The target is a cupin from Jiulongibacter sediminis.

Target sequence: MKNLNEIQFDSEKPSVNIIEKTDKSNYLAIGLLNKQVLTKHKTSFKTILTVLKGKILFKIGLKKIELKSLQVFEIPINEEHEVIGLDSENIFILFQEKQ

Starting nanobody, numbered sequentially along the chain: QVQLQESGGGLVMTGGSLRLSCAVSGRTSSVSGMAWFRQAPGKEREFVSGMNFGIDETYSADSVKDRFTISRDKTKNTVYLQMNSLKPEDTAVYYCAADTRVILDPIFDPDEYDYWGQGTQVTVSS

Predicted structure:
């Protein structure tokens, strides 16, 4: 059993935590403190984001989407995006399909 | 403020091995990934091998993936490139680079790396 409430936050950068990794998938937990940024990037993997704690701002193109606990969002493949923590402590999970 | 220093380069015969080291100093906890690039005379700097620290994944250029291995010693803040079965075409200056942004995909573009070492020469003779 893994308790995502026990994720260690990093004062200098987003905390990246492996929940499970296989040849076909990545299952990750991301911890963001207030104003921490998961830097602009794009992914070739189909990725589903689920907010577990707090609130984040998801930026993609010119759009800004606020996501809070229990909201689920599918990240478009190959579109540049970034994520900003809005609460004091924010946790979301990413499920990525490799292929 | 991250500083990178390569070492371990030198002259080696075809078929030989070398291990390059990249020592990281300064704000080492801000580094989220590292890679090796190389540049031969008259050519552009090319990606060799990289590591994403957060997801513990490594990736290498096709031309070296069966011969070169990137690894990390967290306790020494050092990343290595083990180069086996060296060929004359591996002759180049090898650079280590560090990324301080958290990016979850492989990073092949040198412009995406924030900090660079000065390079170490690897020469593979016949």

Every structure and binding outcome described here is a computational prediction, not a measurement.

What does R27W/L104S do to the starting nanobody? Arg27 in CDR1 forms a salt bridge with target Glu12, and Leu104 in CDR3 rests against target Val16. The candidate is predicted to bind more weakly, and its placement is uncertain. Losing a charge pair, a hydrophobic contact or both could explain this, and the starting design remains the parent sequence.

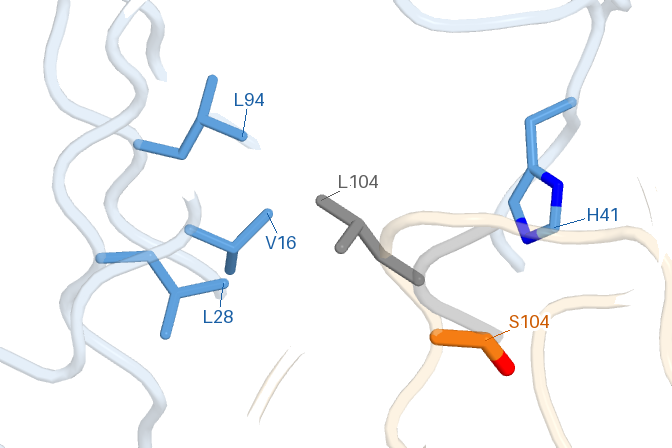
L104S near target Val16, Leu28, His41 and Leu94, with the old side chain gray, the new one orange and target residues blue. These views use one predicted model apiece and draw its polar contacts as dashes; the text counts only contacts that most of the models share.

How does S29Y/I55T fare? Ser29 makes a backbone hydrogen bond to target Lys13, while Ile55 in CDR2 makes one to target Lys21 and touches target Leu28. Weaker binding is predicted, with no reliable pose. Polar threonine may suit Leu28 poorly, though the bulky tyrosine could also be responsible.

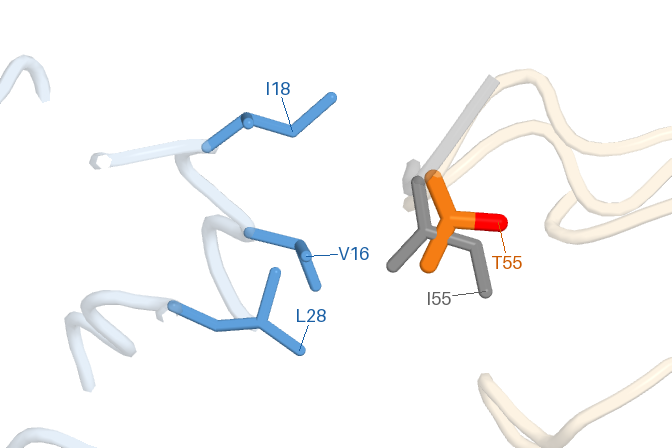
I55T near target Val16, Ile18 and Leu28, with the variant laid onto the earlier design's pose.

What follows from S29K/V102Y/I103L? Ser29 bonds to target Lys13, Val102 lies against target Lys13, Pro14 and Leu38, and Ile103 touches target His41. This candidate is predicted to bind much more tightly and becomes the parent sequence.

The nanobody shifts position. Tyr102 now lies along target Thr39, Lys40 and His41 and hydrogen-bonds to Glu80, while Leu103 meets target Pro14 and Lys29 only grazes target Lys13. Binder Ile55, Leu104 and Asp105 gain contacts with target Ile18, Leu28 and Lys40, respectively, although the Arg27 salt bridge is lost. Tyrosine's broad ring and hydroxyl plausibly suit this polar patch, but no substitution can be credited alone.

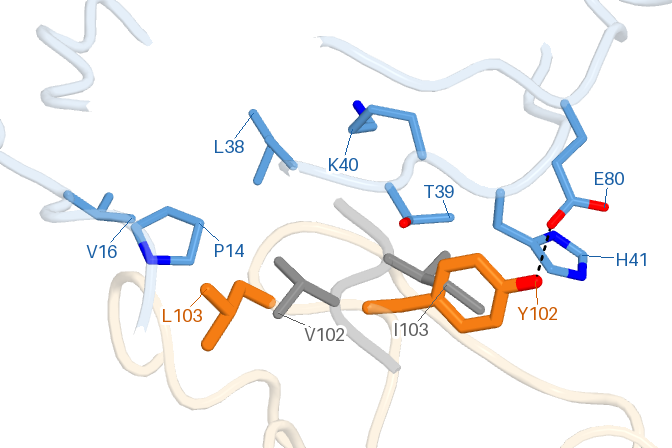
V102Y/I103L near target Pro14, Thr39, Lys40, His41 and Glu80, with the old binder laid onto the new pose.

Where does G54N/E57D/E112D lead? Gly54 skims target Val16, and Glu112 touches target His41. Glu57 contacts target Lys21, hydrogen-bonds to Asn26 and forms a salt bridge with Lys98. The model predicts weaker binding. Asn54 settles against Val16, Asp57 pairs with both lysines and Asp112 hydrogen-bonds to His41, but binder Ile55 loses target Ile18. That hydrophobic contact may be worth more than the added polar ones.

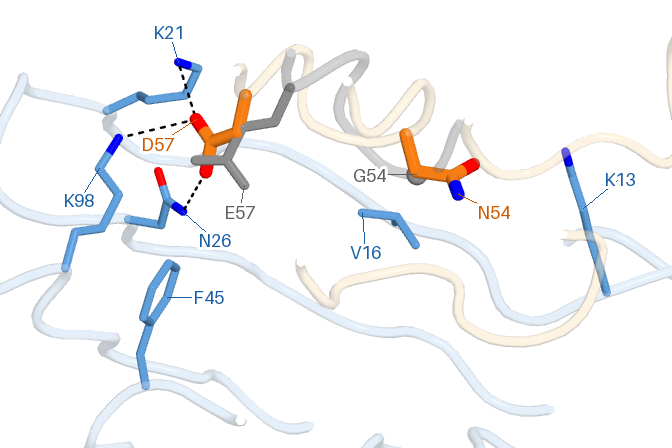
G54N/E57D near target Val16, Lys21, Asn26 and Lys98.

What about E57D/I107P/D109E? Glu57 engages target Lys21, Asn26 and Lys98, Ile107 rests on target His41, and Asp109 has no lasting partner. Binding is predicted to be much weaker. Asp57 keeps its partners, but neither Pro107 nor Glu109 holds a contact. Despite some gains elsewhere, binder Tyr102, Leu104 and Asp105 lose target Thr39, Leu38 and Lys40, respectively. Proline's constrained backbone may distort CDR3.

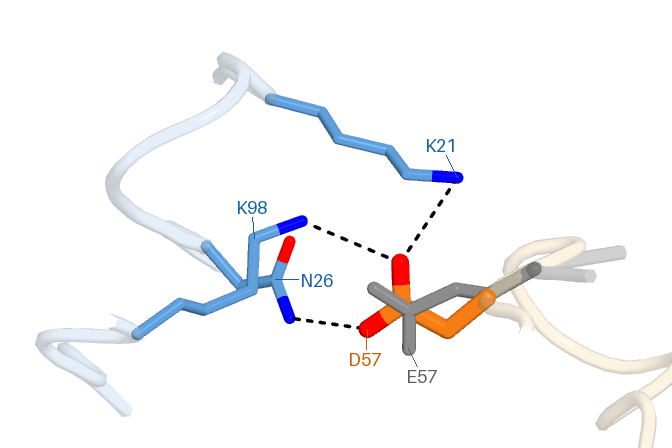
E57D near target Lys21, Asn26 and Lys98.

What happens with G54N/E57D alone? Again, Gly54 skims target Val16 and Glu57 engages target Lys21, Asn26 and Lys98. The candidate is predicted to bind much more weakly. Asn54 and Asp57 make the same contacts as before, and binder Ile55 again loses target Ile18. The penalty was smaller with E112D included, which suggests that Asp112 helps.

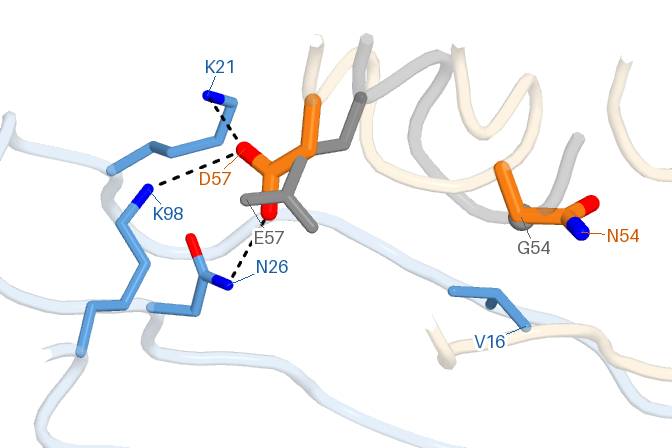
G54N/E57D beside target Val16, Lys21, Asn26 and Lys98.

How does G54R/E57G/Y102T compare with the parent sequence? Besides Gly54 and Glu57, it replaces Tyr102, which spans target Thr39 to His41 and bonds to Glu80. Predicted binding falls sharply, and the model cannot place the nanobody with confidence. Trading an acid for glycine and adding arginine near target lysines is probably unfavorable, and threonine lacks tyrosine's reach.

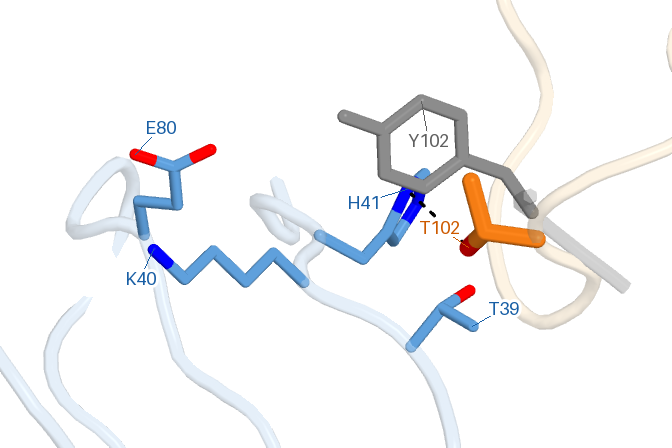
Y102T near target Thr39, Lys40, His41 and Glu80.

What is the effect of K29A/R101H/Y102H? Lys29 and Arg101 only brush target Lys13 and Thr39, respectively, whereas Tyr102 covers target Thr39 to His41 and bonds to Glu80. Much weaker binding is expected, and no dependable pose emerges. Tyr102 has the most contacts to lose, so the shorter histidine there is the likeliest cause.

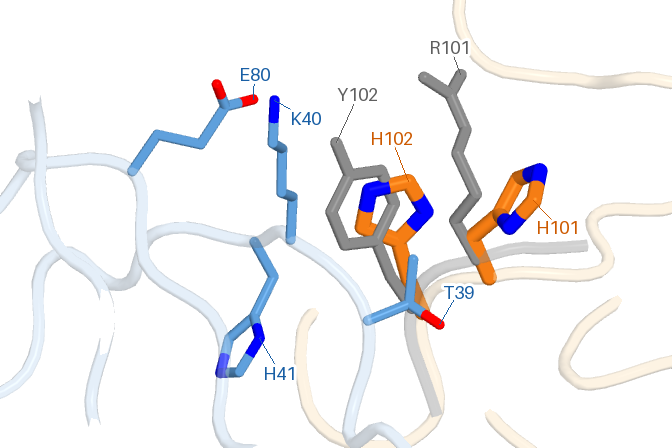
R101H/Y102H near target Thr39, Lys40, His41 and Glu80.

What comes of I55L/L104R? Ile55 touches target Ile18 and Leu28, and Leu104 sits among target Val16, Leu28, Leu38 and Lys40. This pair is predicted to bind far more weakly. The pose moves: Leu55 keeps only Leu28, Arg104 turns to target His41, and binder Tyr102 loses its packing on target Thr39 to His41. Binder Lys29 gains salt bridges to target Asp10 and Glu12, but these apparently cannot make up for replacing leucine with a charge at a largely hydrophobic patch.

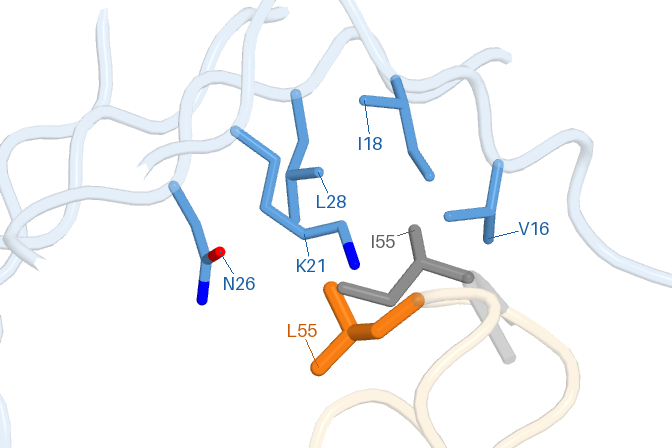
I55L near target Val16, Ile18, Lys21, Asn26 and Leu28.

What does D109E/E112D change? Asp109 has no persistent target contact, and Glu112 lies against target His41. The candidate is predicted to bind more tightly and becomes the parent sequence.

Glu109 still has no partner, but Asp112 hydrogen-bonds to His41. Binder Asp105 gains a hydrogen bond to target Ser44, and binder Pro106 a backbone one to target Thr43, while the Asp105 salt bridge to target Lys40 and the Glu57 contact with target Lys21 disappear. The shorter acid at 112 probably fits His41 better, consistent with its apparent benefit alongside G54N/E57D.

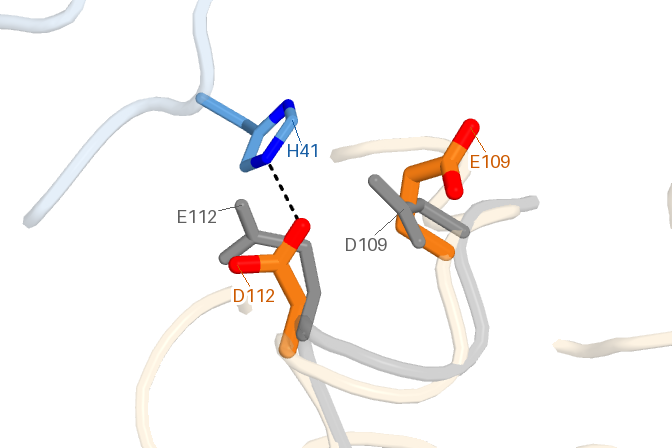
D109E/E112D, with target His41.

How does the parent sequence respond to R101S/Y102N/D105Y? Arg101 grazes target Thr39, Tyr102 covers target Thr39 to His41 and Glu80, and Asp105 hydrogen-bonds to target Ser44 and the His41 backbone. Predicted binding is far weaker, with no settled pose. Asparagine probably cannot cover what tyrosine did, and a large ring at 105 may disrupt the close hydrogen bonds.

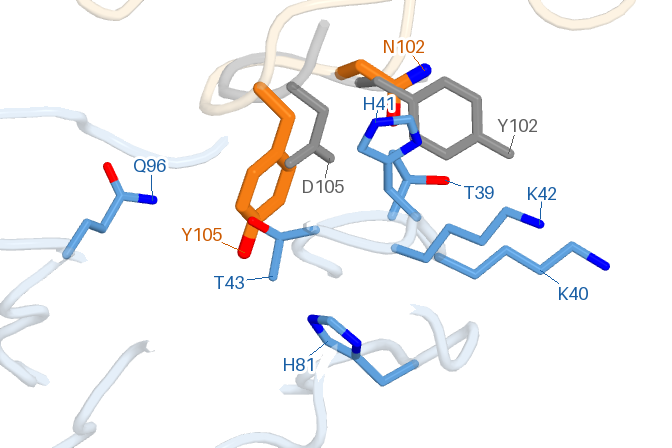
Y102N/D105Y near target Thr39, Lys40, His41 and Thr43.

What does G54Y/I55M bring? Gly54 lies just at the edge of target Val16, while Ile55 touches target Ile18 and Leu28 and makes a backbone bond to Lys21. The model expects much weaker binding. Tyr54 reaches target Lys13 and Val16, and Met55 trades Ile18 for target Asn26. The pose shifts, and binder Tyr102 loses target Thr39 and Lys40. Added bulk in CDR2 may lever CDR3 out of position.

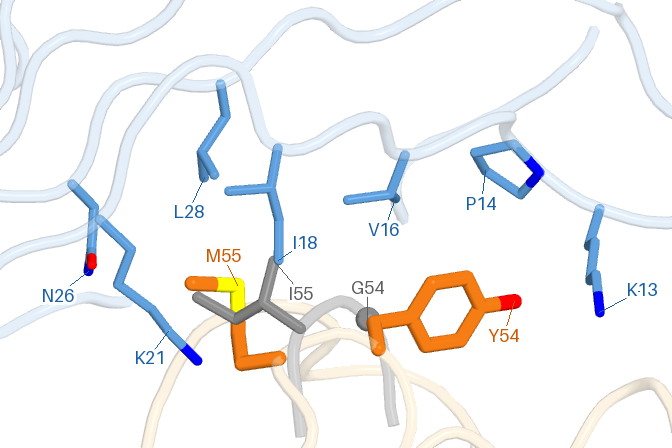
G54Y/I55M near target Lys13, Val16, Ile18, Asn26 and Leu28.

How does Y102T/L104W/F108S turn out? Tyr102 holds target Thr39 to His41 and Glu80, Leu104 nestles among target Val16, Leu28 and Leu38, and Phe108 touches target Thr43. The candidate is predicted to bind much more weakly and finds no trustworthy placement. Two aromatic contacts are removed and tryptophan may crowd the hydrophobic patch, so the cause cannot be singled out.

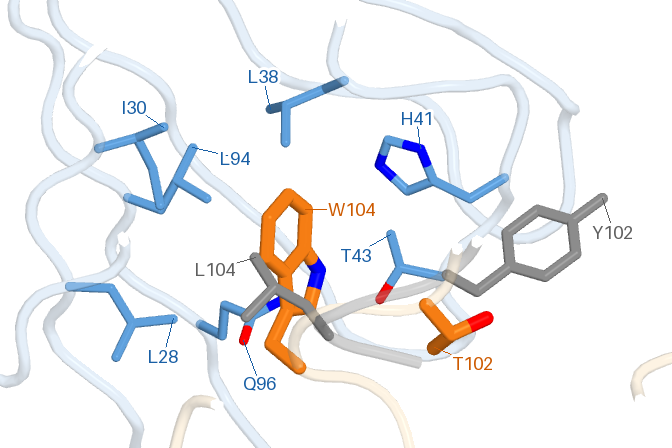
Y102T/L104W near target Leu28, Leu38, His41 and Thr43.

And L103E/L104W? Leu103 rests on target Pro14, and Leu104 on target Val16, Leu28 and Leu38. Predicted binding drops steeply, leaving the pose unresolved. Glutamate is a poor partner for a nonpolar proline ring, and tryptophan may be too large despite being hydrophobic.

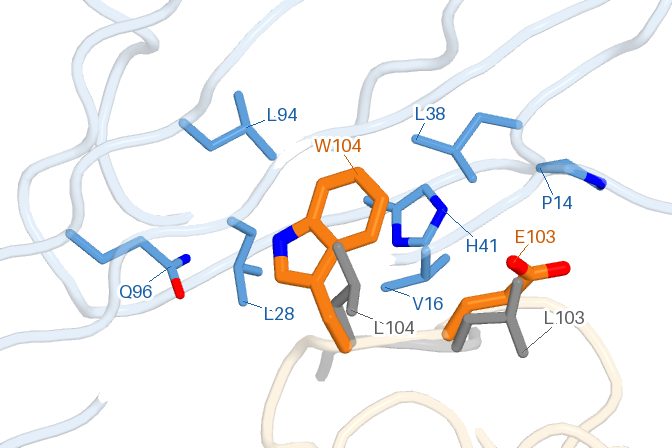
L103E/L104W near target Pro14, Val16, Leu28 and Leu38.

What results from R101E/D105E? Arg101 makes only glancing contact with target Thr39, while Asp105 touches target Lys40 and hydrogen-bonds to Ser44 and the His41 backbone. Much weaker binding is predicted. Glu101 stays marginal, and Glu105 touches target Lys40 and Thr43 without either hydrogen bond. Binder Tyr102 and Pro106 also lose their bonds to target Glu80 and Thr43. One extra methylene probably misplaces the carboxylate, though the charge reversal at 101 may contribute.

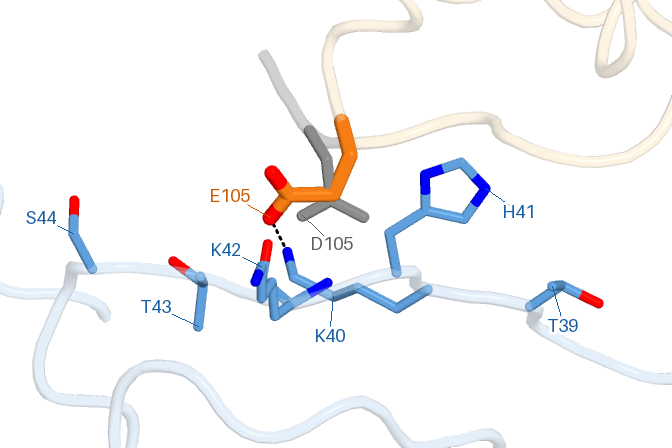
D105E near target Lys40, His41, Thr43 and Ser44.

What does E57L/R101K/P106H do? Glu57 bonds to target Asn26 and Lys98, Arg101 brushes target Thr39, and Pro106 rests on target Thr43 with a backbone hydrogen bond. The candidate is predicted to bind far more weakly, and its position is uncertain. Leucine cannot make glutamate's polar bonds, and removing proline may loosen CDR3.

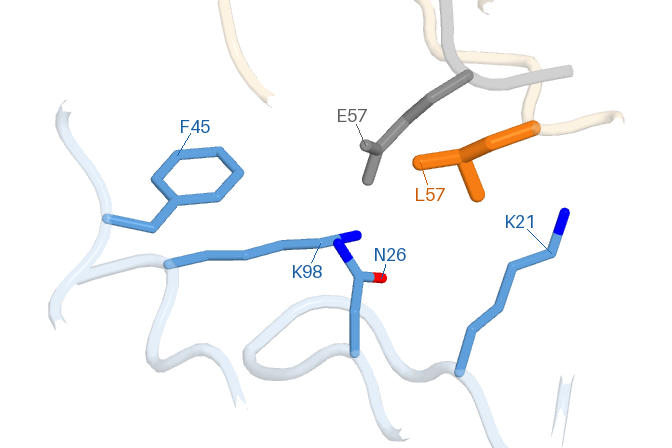
E57L near target Lys21, Asn26, Phe45 and Lys98.

The best design overall carries S29K/V102Y/I103L/D109E/E112D. It has a confidently modelled interface and is predicted to bind much more tightly than the starting nanobody.

Final sequence: QVQLQESGGGLVMTGGSLRLSCAVSGRTKSVSGMAWFRQAPGKEREFVSGMNFGIDETYSADSVKDRFTISRDKTKNTVYLQMNSLKPEDTAVYYCAADTRYLLDPIFEPDDYDYWGQGTQVTVSS

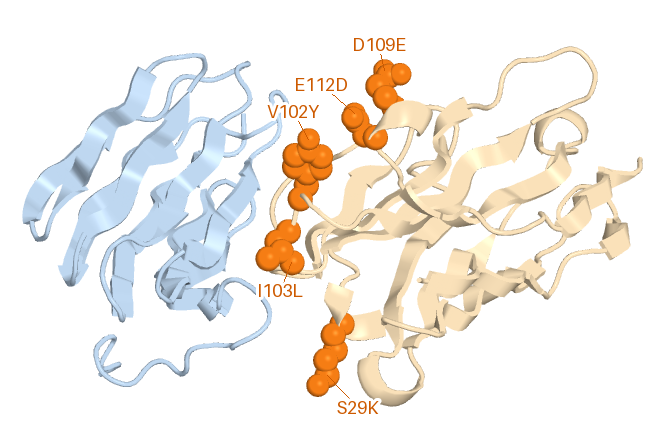
The whole final complex, with the target pale blue, the binder pale orange and side chains that differ from the start as orange spheres.

For this target, the predictions favor an interface carried by CDR3 and supported by CDR2, although each preference is inferred from substitutions made in combination. Medium-sized aliphatic side chains suit the nonpolar surface: binder Leu104 on target Val16, Leu28 and Leu38, binder Ile55 on target Ile18 and Leu28, and binder Leu103 on target Pro14. Position 102 favors tyrosine, which covers target Thr39 to His41 and reaches Glu80.

The polar contacts seem sensitive to side-chain length, with aspartate favored at 105 and 112 around target His41, and glutamate at 57 for target Asn26 and Lys98. Binder Pro106, Ile107 and Phe108 complete the packing on target His41 and Thr43. The predictions argue against enlarging Gly54, shrinking Tyr102, putting polar, charged or oversized residues on the hydrophobic patch, and gaining peripheral salt bridges at the expense of central packing.